Designing a minibinder against a DUF2314 domain

How can a small helical protein cover a surface that mixes oily and charged groups? The site on this DUF2314 domain-containing protein from Paracoccaceae spans helices, strands and loops, with leucine, methionine and tryptophan among acidic and basic side chains. A binder must shield the nonpolar patches from water without leaving buried charges unpaired.

Target sequence: MHIRTKGRLAGLAFLAATSLVAEAGPAPQTLAASPYGATLDAALDAAATRAQTSLPIFILHAFDGAGNARQGAEIKVIYQDADGLDRQAWLPAFSLTDGRITTVLPGTTSRTVLARSAIRDWSLTSHDGRLFGAFTTRAALATADHDSRHAMHRLLMENPLPQAM

Starting binder, 83 residues: MAIDLRSLIRRLFEAVKGNPSEIPDELIELPASAKSERVREAYKDLLRAFIRKFRALRREDPDNPEFRDNLAKLERALRRVDR

Predicted structure:
């Protein structure tokens, strides 16, 4: 896992994970700088950490008995596209194998085991249609205009974590 | 893998927050299919907020084709989902 710009890692990600491993590249695990500046970037990173810390709760709810993602479960992943640029995407198709989340990344044909650091967010659709999780979405609301916040609050559970009733 | 309207609305919000010049067409042009009144009303309100934002952006940069095209697409999407 390598590394290497003003934008991060510093970075990250580890690679898709942590472990510095990918040999040779410059600090690429960075996303393009946000047009909203460093304060929003820090809030998004903190939200991604909350999503990663709560992954065990997501895993309890997100999969069917065969280990495939249920309808309404999604993960936001960071990955490199075919041109080597860092991208993020929400993915609705993934599986749980031996405690690890696997998916077919956009533009690829084989399964990849995702490191926790590659999973930047998750969401689950509740029975009433509102979303649990979506921590990075919630962080972006802090700087959204009033009407956008109002619209999004109608789509989000007040508590981002599913609760036992 | 069918993506429901709530996920599309979340992705649309994130795209506009991130970079309003680069909104993917598929996030704007997909028809609303949600049966929930809450979800449909949230989508319409978000479209109205974004139309207001792009009208302001276009006033400051009136020849920007991306702002003009996104505004037209958002207005079409709102007409499509408005009853």
């Amino acid at each position: 896992m390598h590394i290497r710009t003003k934008g991060r890692l510093a970075g990250l990600a580890f690679l898709a994970a942590t472990s510095l491993v990918a040999e040779a590249g410059p600090a690429p695990q960075t996303l393009a700088a946000s047009p909203y500046g460093a304060t929003l970037d820090a809030a998004l990173d903190a939200a991604a950490t909350r999503a990663q810390t709560s992954l065990p709760i997501f895993i309890l709810h997100a999969f069917d008995g065969a280990g495939n993602a249920r309808q309404g479960a999604e993960i936001k992943v960071i990955y490199q596209d075919a041109d080597g640029l860092d991208r993020q995407a929400w993915l609705p198709a993934f599986s749980l194998t031996d405690g690890r989340i696997t998916t077919v990344l956009p533009g690829t044909t084989s399964r990849t085991v995702l490191a926790r650091s590659a999973i930047r967010d998750w969401s689950l659709t509740s029975h009433d249609g509102r979303l649990f999780g979506a921590f990075t979405t919630r962080a972006a609301l802090a700087t959204a205009d009033h009407d956008s916040r109002h619209a999004m609050h109608r789509l989000l559970m007040e508590n981002p974590l599913p609760q036992a009733m | 893998m069918a993506i429901d309207l709530r996920s599309l609305i979340r992705r649309l919000f994130e795209a506009v927050k991130g970079n309003p010049s680069e909104i993917p067409d598929e996030l704007i042009e997909l028809p609303a299919s949600a049966k929930s009144e809450r979800v449909r009303e949230a989508y319409k309100d978000l479209l109205r907020a974004f139309i207001r934002k792009f009208r302001a952006l276009r006033r400051e940069d009136p020849d920007n084709p991306e702002f003009r095209d996104n505004l037209a697409k958002l207005e079409r999407a709102l007409r499509r989902v408005d009853r």

The structures and binding effects described here all come from computation rather than experiment. Each step changes the binder and is compared with the best design so far, and its substitutions are carried forward only where stated.

Step 1. What happens on changing lysine 17 to glutamine? In the binder's first helix, Lys17 packs against target Ala140 and Thr143 and hydrogen-bonds to the latter.

Prediction: The modelled interface improves, and Gln17 is kept. It rests against target Ala144 instead. A neutral side chain may suit this uncharged patch, though the contacts alone do not explain the gain.

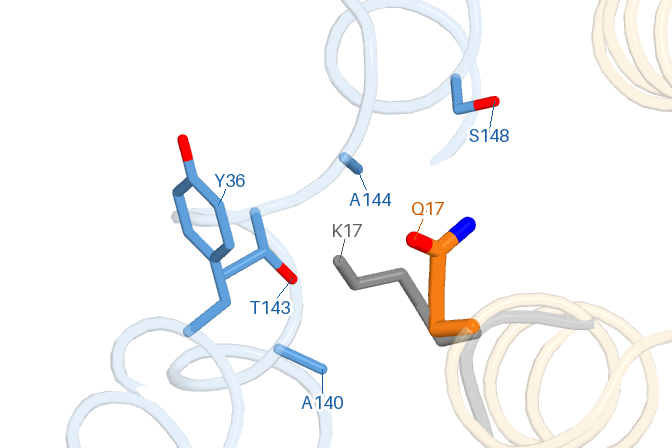
Lysine 17 to glutamine near target Ala140, Thr143 and Ala144, with the old side chain gray, the new one orange and target residues blue. Each close-up shows one of several predicted models, with close polar atoms joined by dashes; some don't hold up in repeat predictions, and the text doesn't count them.

Step 2. What about valine 39 to methionine? Val39, in the binder's third helix, lies against target Leu155.

Prediction: The variant is predicted to bind more weakly. Met39 still touches Leu155, but binder Glu14 loses its packing on target Trp90. The longer side chain may disturb the fit.

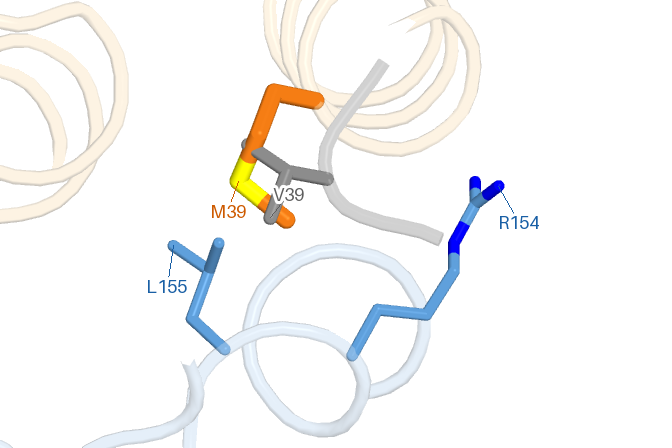
Valine 39 to methionine beside target Arg154 and Leu155.

Step 3. What follows from arginine 38 to lysine? Arg38, also in the third helix, packs against target Arg130 despite their like charges.

Prediction: The modelled interface deteriorates. The binder shifts, and Lys38 only grazes target Arg154. Arginine's flat guanidinium group can stack on another arginine, which lysine probably cannot imitate.

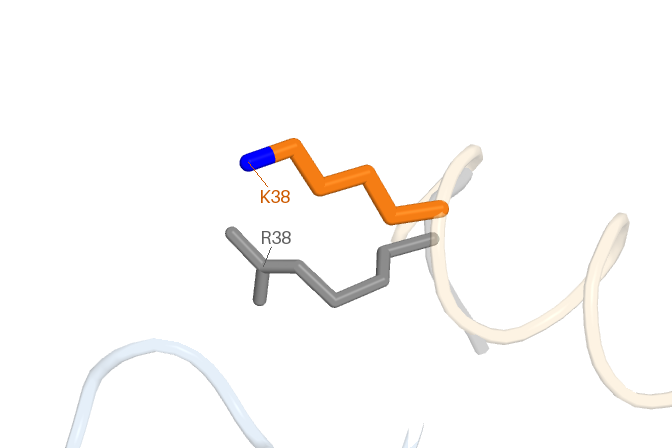
Arginine 38 to lysine, with the old binder laid onto the new pose and no target residue near enough to draw.

Step 4. How does the binder respond to leucine 46 to lysine together with arginine 52 to leucine? From the third helix, Leu46 packs on target Ser148, Ala151 and Met152, while Arg52 forms a salt bridge with target Asp147.

Prediction: Modelled binding is far weaker, and no reliable placement of the binder emerges. A charge on a largely nonpolar patch and a lost ion pair could each contribute.

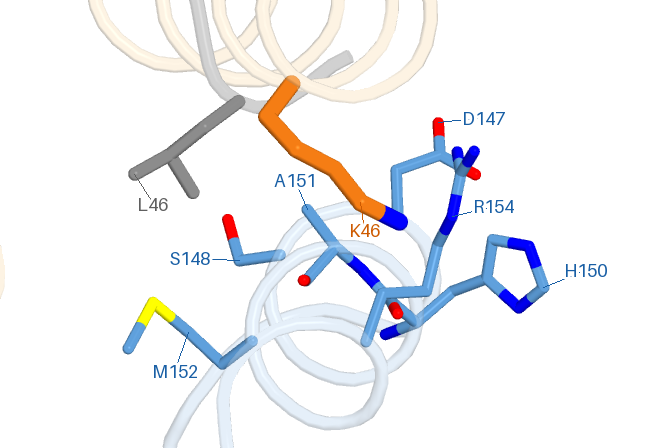
Leucine 46 to lysine, laid onto the earlier pose near target Ser148, Ala151 and Met152.

Step 5. What is the effect of glutamate 14 to valine? In the first helix, Glu14 pairs with target Lys76, and both packs on and hydrogen-bonds to target Trp90 and Thr137.

Prediction: The modelled interface deteriorates sharply, leaving the binder's position uncertain. Valine offers neither charge nor side-chain hydrogen bonds, so this polar network probably collapses.

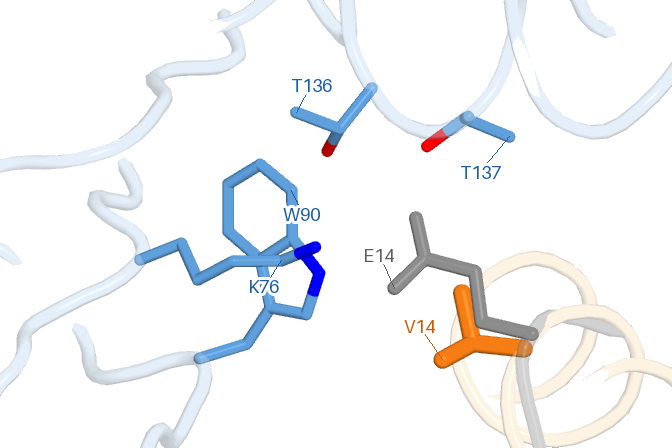
Glutamate 14 to valine, laid onto the earlier pose near target Lys76, Trp90 and Thr137.

Step 6. And glutamate 14 to tyrosine, at the same position facing target Lys76, Trp90 and Thr137?

Prediction: This variant is also expected to bind much more weakly. In a shifted pose, Tyr14 packs on and hydrogen-bonds to Thr137, but the links to Lys76 and Trp90 are gone. A hydroxyl on a bulky ring seems a poor replacement for the carboxylate.

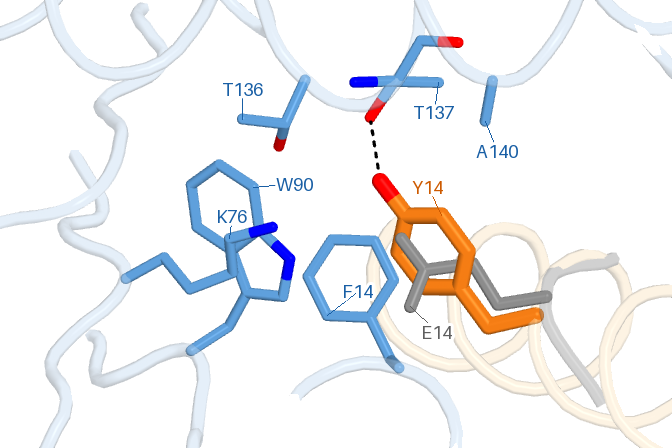
Glutamate 14 to tyrosine near target Lys76, Trp90 and Thr137, with the old binder laid onto the new pose.

Step 7. What comes of arginine 6 to tyrosine with aspartate 45 to asparagine? Arg6, in the first helix, touches target Thr125 and hydrogen-bonds to the backbone of Gly129. Asp45, in the third, pairs with target Arg154.

Prediction: Predicted binding weakens. The binder moves, with Tyr6 lying against target Gly129, Arg130, Leu131 and Leu155 and Asn45 only brushing Ala151 and Arg154. The lost salt bridge may outweigh the new packing, but the two effects cannot be separated.

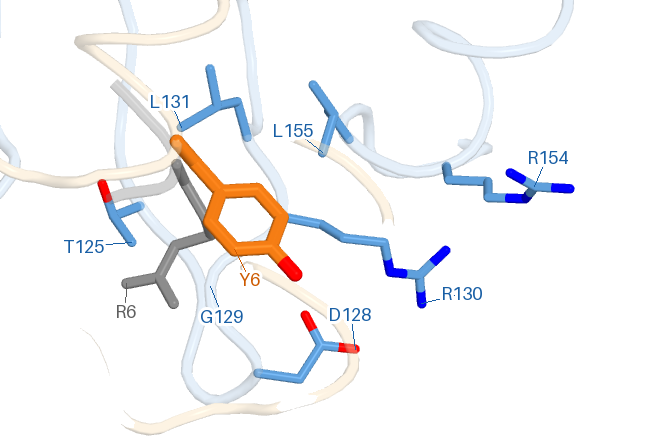
Arginine 6 to tyrosine near target Gly129, Arg130, Leu131 and Leu155.

Step 8. What does glycine 18 to alanine do? Gly18, in the first helix, has no lasting contact with the target.

Prediction: The modelled interface improves greatly, and Ala18 is carried forward. The pose shifts, yet Ala18 makes no consistent contact either, so contacts do not explain the result. Alanine favors helices more than glycine does and may steady this one.

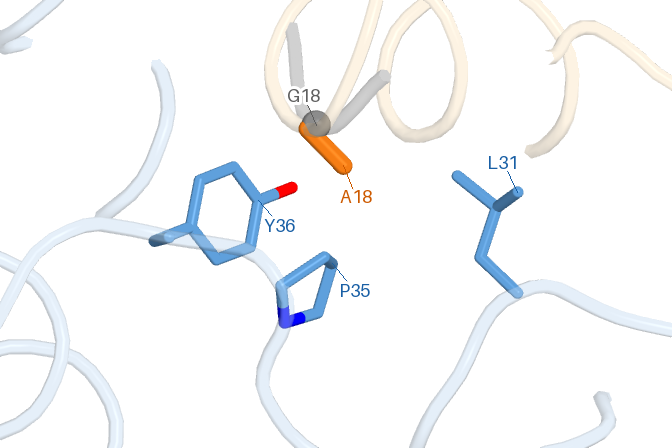
Glycine 18 to alanine near target Leu31, Pro35 and Tyr36.

Step 9. What if two charges are reversed, with arginine 11 to glutamate and aspartate 45 to arginine? Binder Arg11 pairs with target Glu74, packs on Trp90 and hydrogen-bonds to its backbone. Binder Asp45 pairs with target Arg154.

Prediction: The design is predicted to bind more weakly. Glu11 keeps the Trp90 contacts in a shifted pose, but both salt bridges vanish, and Arg45 sits beside the like-charged Arg154. Either reversal could be responsible.

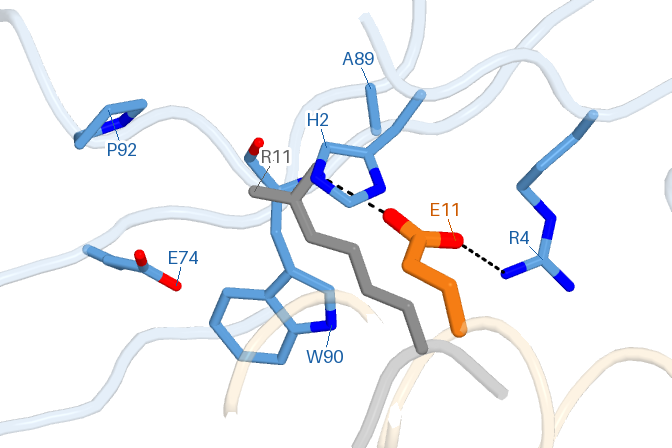
Arginine 11 to glutamate near target Glu74 and Trp90.

Step 10. How do isoleucine 9 to valine and arginine 52 to lysine fare together? Ile9, in the first helix, touches target Met152 and Leu155, and Arg52 pairs with target Asp147.

Prediction: The modelled interface is about as good as before. The pose shifts, but Val9 still reaches Leu155 and Lys52 keeps the salt bridge, so these similar side chains apparently do much the same work.

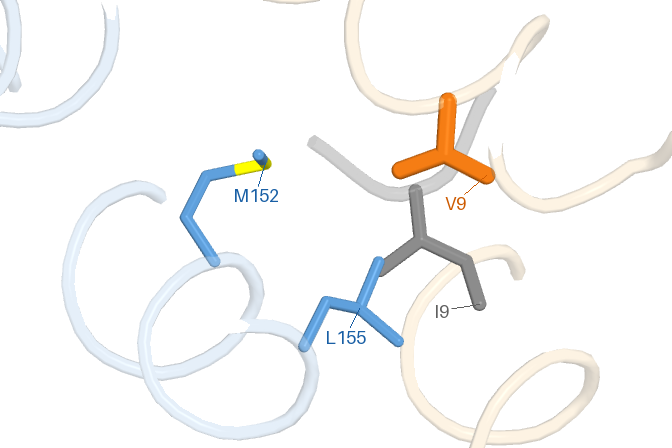
Isoleucine 9 to valine beside target Met152 and Leu155.

Step 11. What about isoleucine 9 to alanine, trimming that same side chain against target Met152 and Leu155?

Prediction: Expected binding hardly changes. Ala9 only skims those residues, while the binder resettles, its Arg10 meeting target Leu131 and its Ala42 meeting target Arg154. Such contacts may make up for the lost bulk.

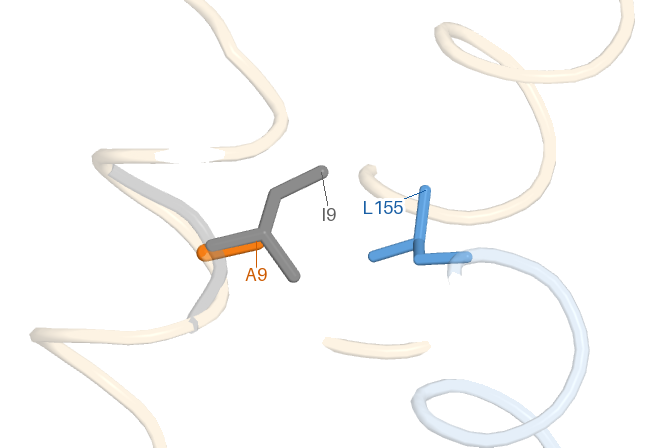
Isoleucine 9 to alanine near target Leu155, with the old binder laid onto the new pose.

Step 12. What results from arginine 6 to leucine with arginine 52 to lysine? Arg6 now packs on target Thr125 and Gly129, and Arg52 pairs with target Asp147.

Prediction: The variant is predicted to bind more tightly, and both substitutions are kept. In an adjusted pose, Leu6 retains the old packing and adds target Leu131 and Leu155, while Lys52 preserves the salt bridge. Leucine meeting leucines is a plausible benefit, but neither substitution is tested alone.

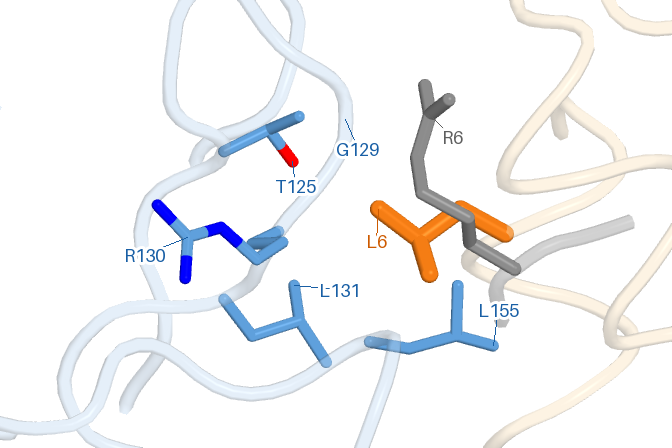
Arginine 6 to leucine among target Thr125, Gly129, Leu131 and Leu155.

Step 13. What happens with valine 39 to threonine? Val39 now contacts target Gly129 and Leu155.

Prediction: The modelled interface holds level. Thr39 makes only slight contact with either, while the shifted binder gains contacts with target Pro35 and Tyr36. Given the result with methionine, compactness may matter more here than oiliness.

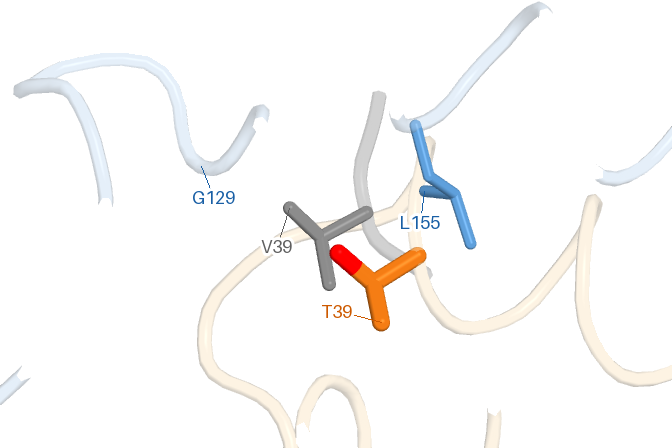
Valine 39 to threonine beside target Gly129 and Leu155.

Step 14. What of lysine 35 to alanine, in a binder loop, with alanine 56 to arginine, in the third helix? Neither original residue consistently touches the target.

Prediction: There is little change in predicted binding. Both replacements also lack lasting contact, and as the pose shifts, gains and losses near the binder's N-terminus seem to cancel.

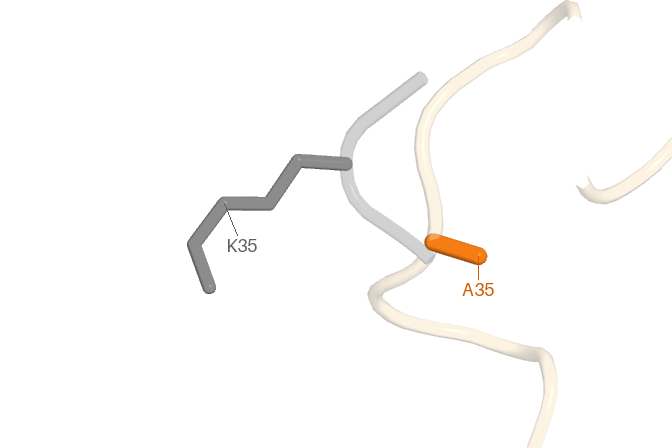
Lysine 35 to alanine, with no target residue near enough to draw.

Step 15. Does aspartate 61 to histidine make a difference? Asp61 lies in a binder loop without regular target contact.

Prediction: The modelled interface is essentially unchanged. His61 gains no stable contact, which probably explains why.

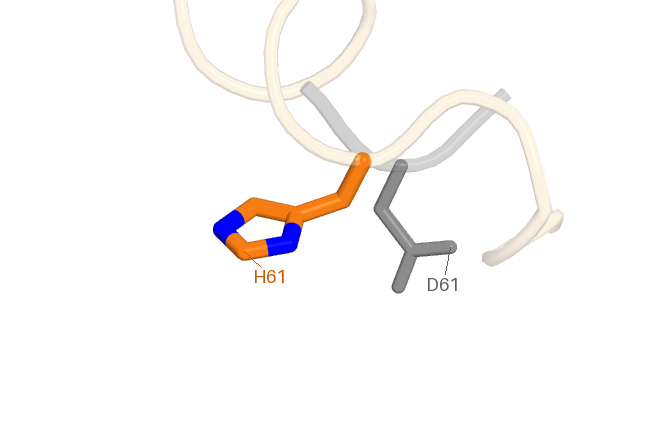
Aspartate 61 to histidine, with no target residue in drawing range.

Step 16. And arginine 68 to alanine? Arg68, in the binder's fourth helix, has no settled partner on the target.

Prediction: Computed binding stays about the same, although the pose moves. Ala68 has no partner either, so this position seems to contribute little.

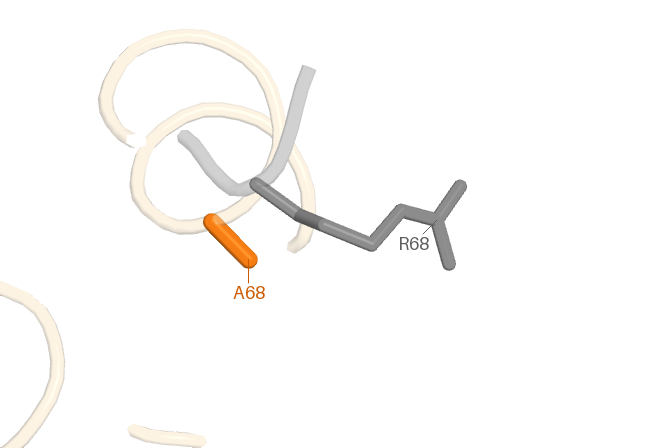
Arginine 68 to alanine, with no target residue close enough to show.

Step 17. What follows from leucine 46 to glutamate? Leu46 still covers target Ser148, Ala151 and Met152.

Prediction: The modelled interface deteriorates badly. The binder shifts, and Glu46 holds no lasting contact with the target. Burying a carboxylate on this mostly nonpolar patch is probably too costly.

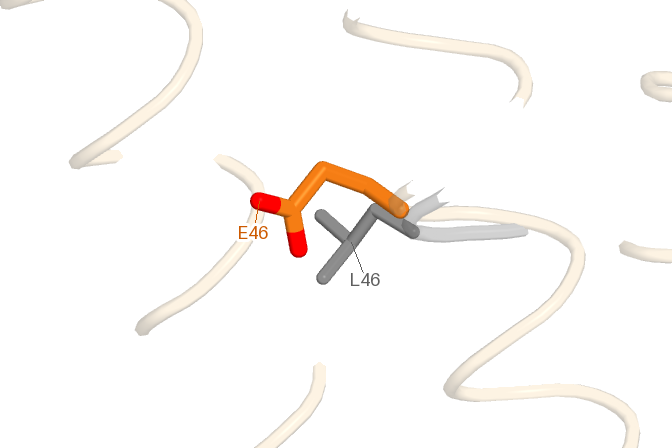
Leucine 46 to glutamate, with the old binder laid onto the new pose and no target residue near enough to draw.

Step 18. What about leucine 46 to tyrosine, facing the same target Ser148, Ala151 and Met152?

Prediction: The variant is expected to bind far more weakly. Tyr46 touches only Ala151, and the displaced binder loses the salt bridge from its Arg38 to target Asp128, which a new one from its Lys53 to target Asp145 apparently cannot offset. The patch seems to select for shape as well as nonpolar character.

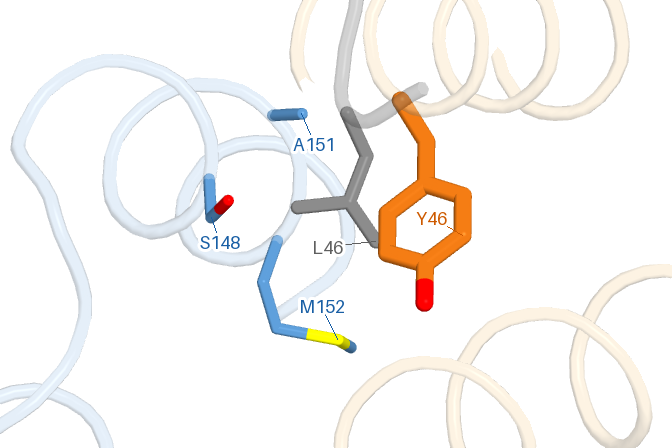
Leucine 46 to tyrosine beside target Ser148, Ala151 and Met152.

The best design overall is that of step 12, carrying Leu6, Gln17, Ala18 and Lys52. It is predicted, with a confidently modelled interface, to bind far more tightly than the starting binder.

Its sequence: MAIDLLSLIRRLFEAVQANPSEIPDELIELPASAKSERVREAYKDLLRAFIKKFRALRREDPDNPEFRDNLAKLERALRRVDR

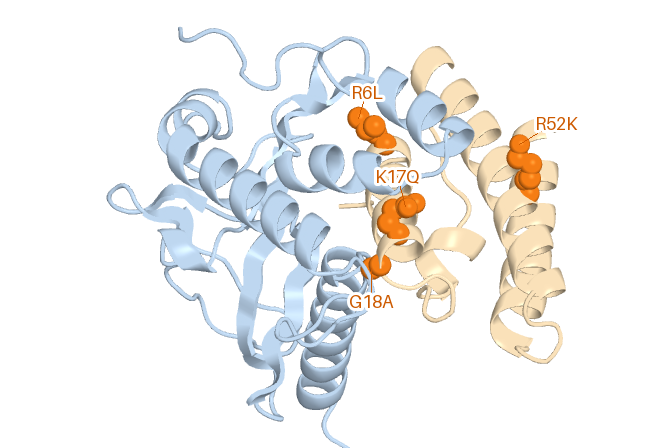
The final complex, with the target pale blue, the binder pale orange and the side chains that differ from the start as orange spheres.

What does this target want? The predictions favor a binder whose first and third helices carry both nonpolar packing and matched charges. The clearest needs are leucine at binder position 46, against target Ala151 and Met152, and glutamate at 14, linking target Lys76, Trp90 and Thr137. They also favor arginine over lysine at 38, glutamine over lysine at 17, alanine over glycine at 18, and a compact residue at 39.

Paired substitutions give weaker support for leucine at binder position 6, a positive residue at 52 facing target Asp147, and keeping binder Arg11 and Asp45 opposite target Glu74 and Arg154. Binder Arg10, paired with target Glu74, and binder Phe13, packed on the target's helical surface, look central but are untested. Position 9 tolerates smaller side chains, and 35, 56, 61 and 68 seem to matter little. The predictions argue against a charge or a bulky ring at 46, removing the carboxylate at 14, and lengthening the side chain at 39.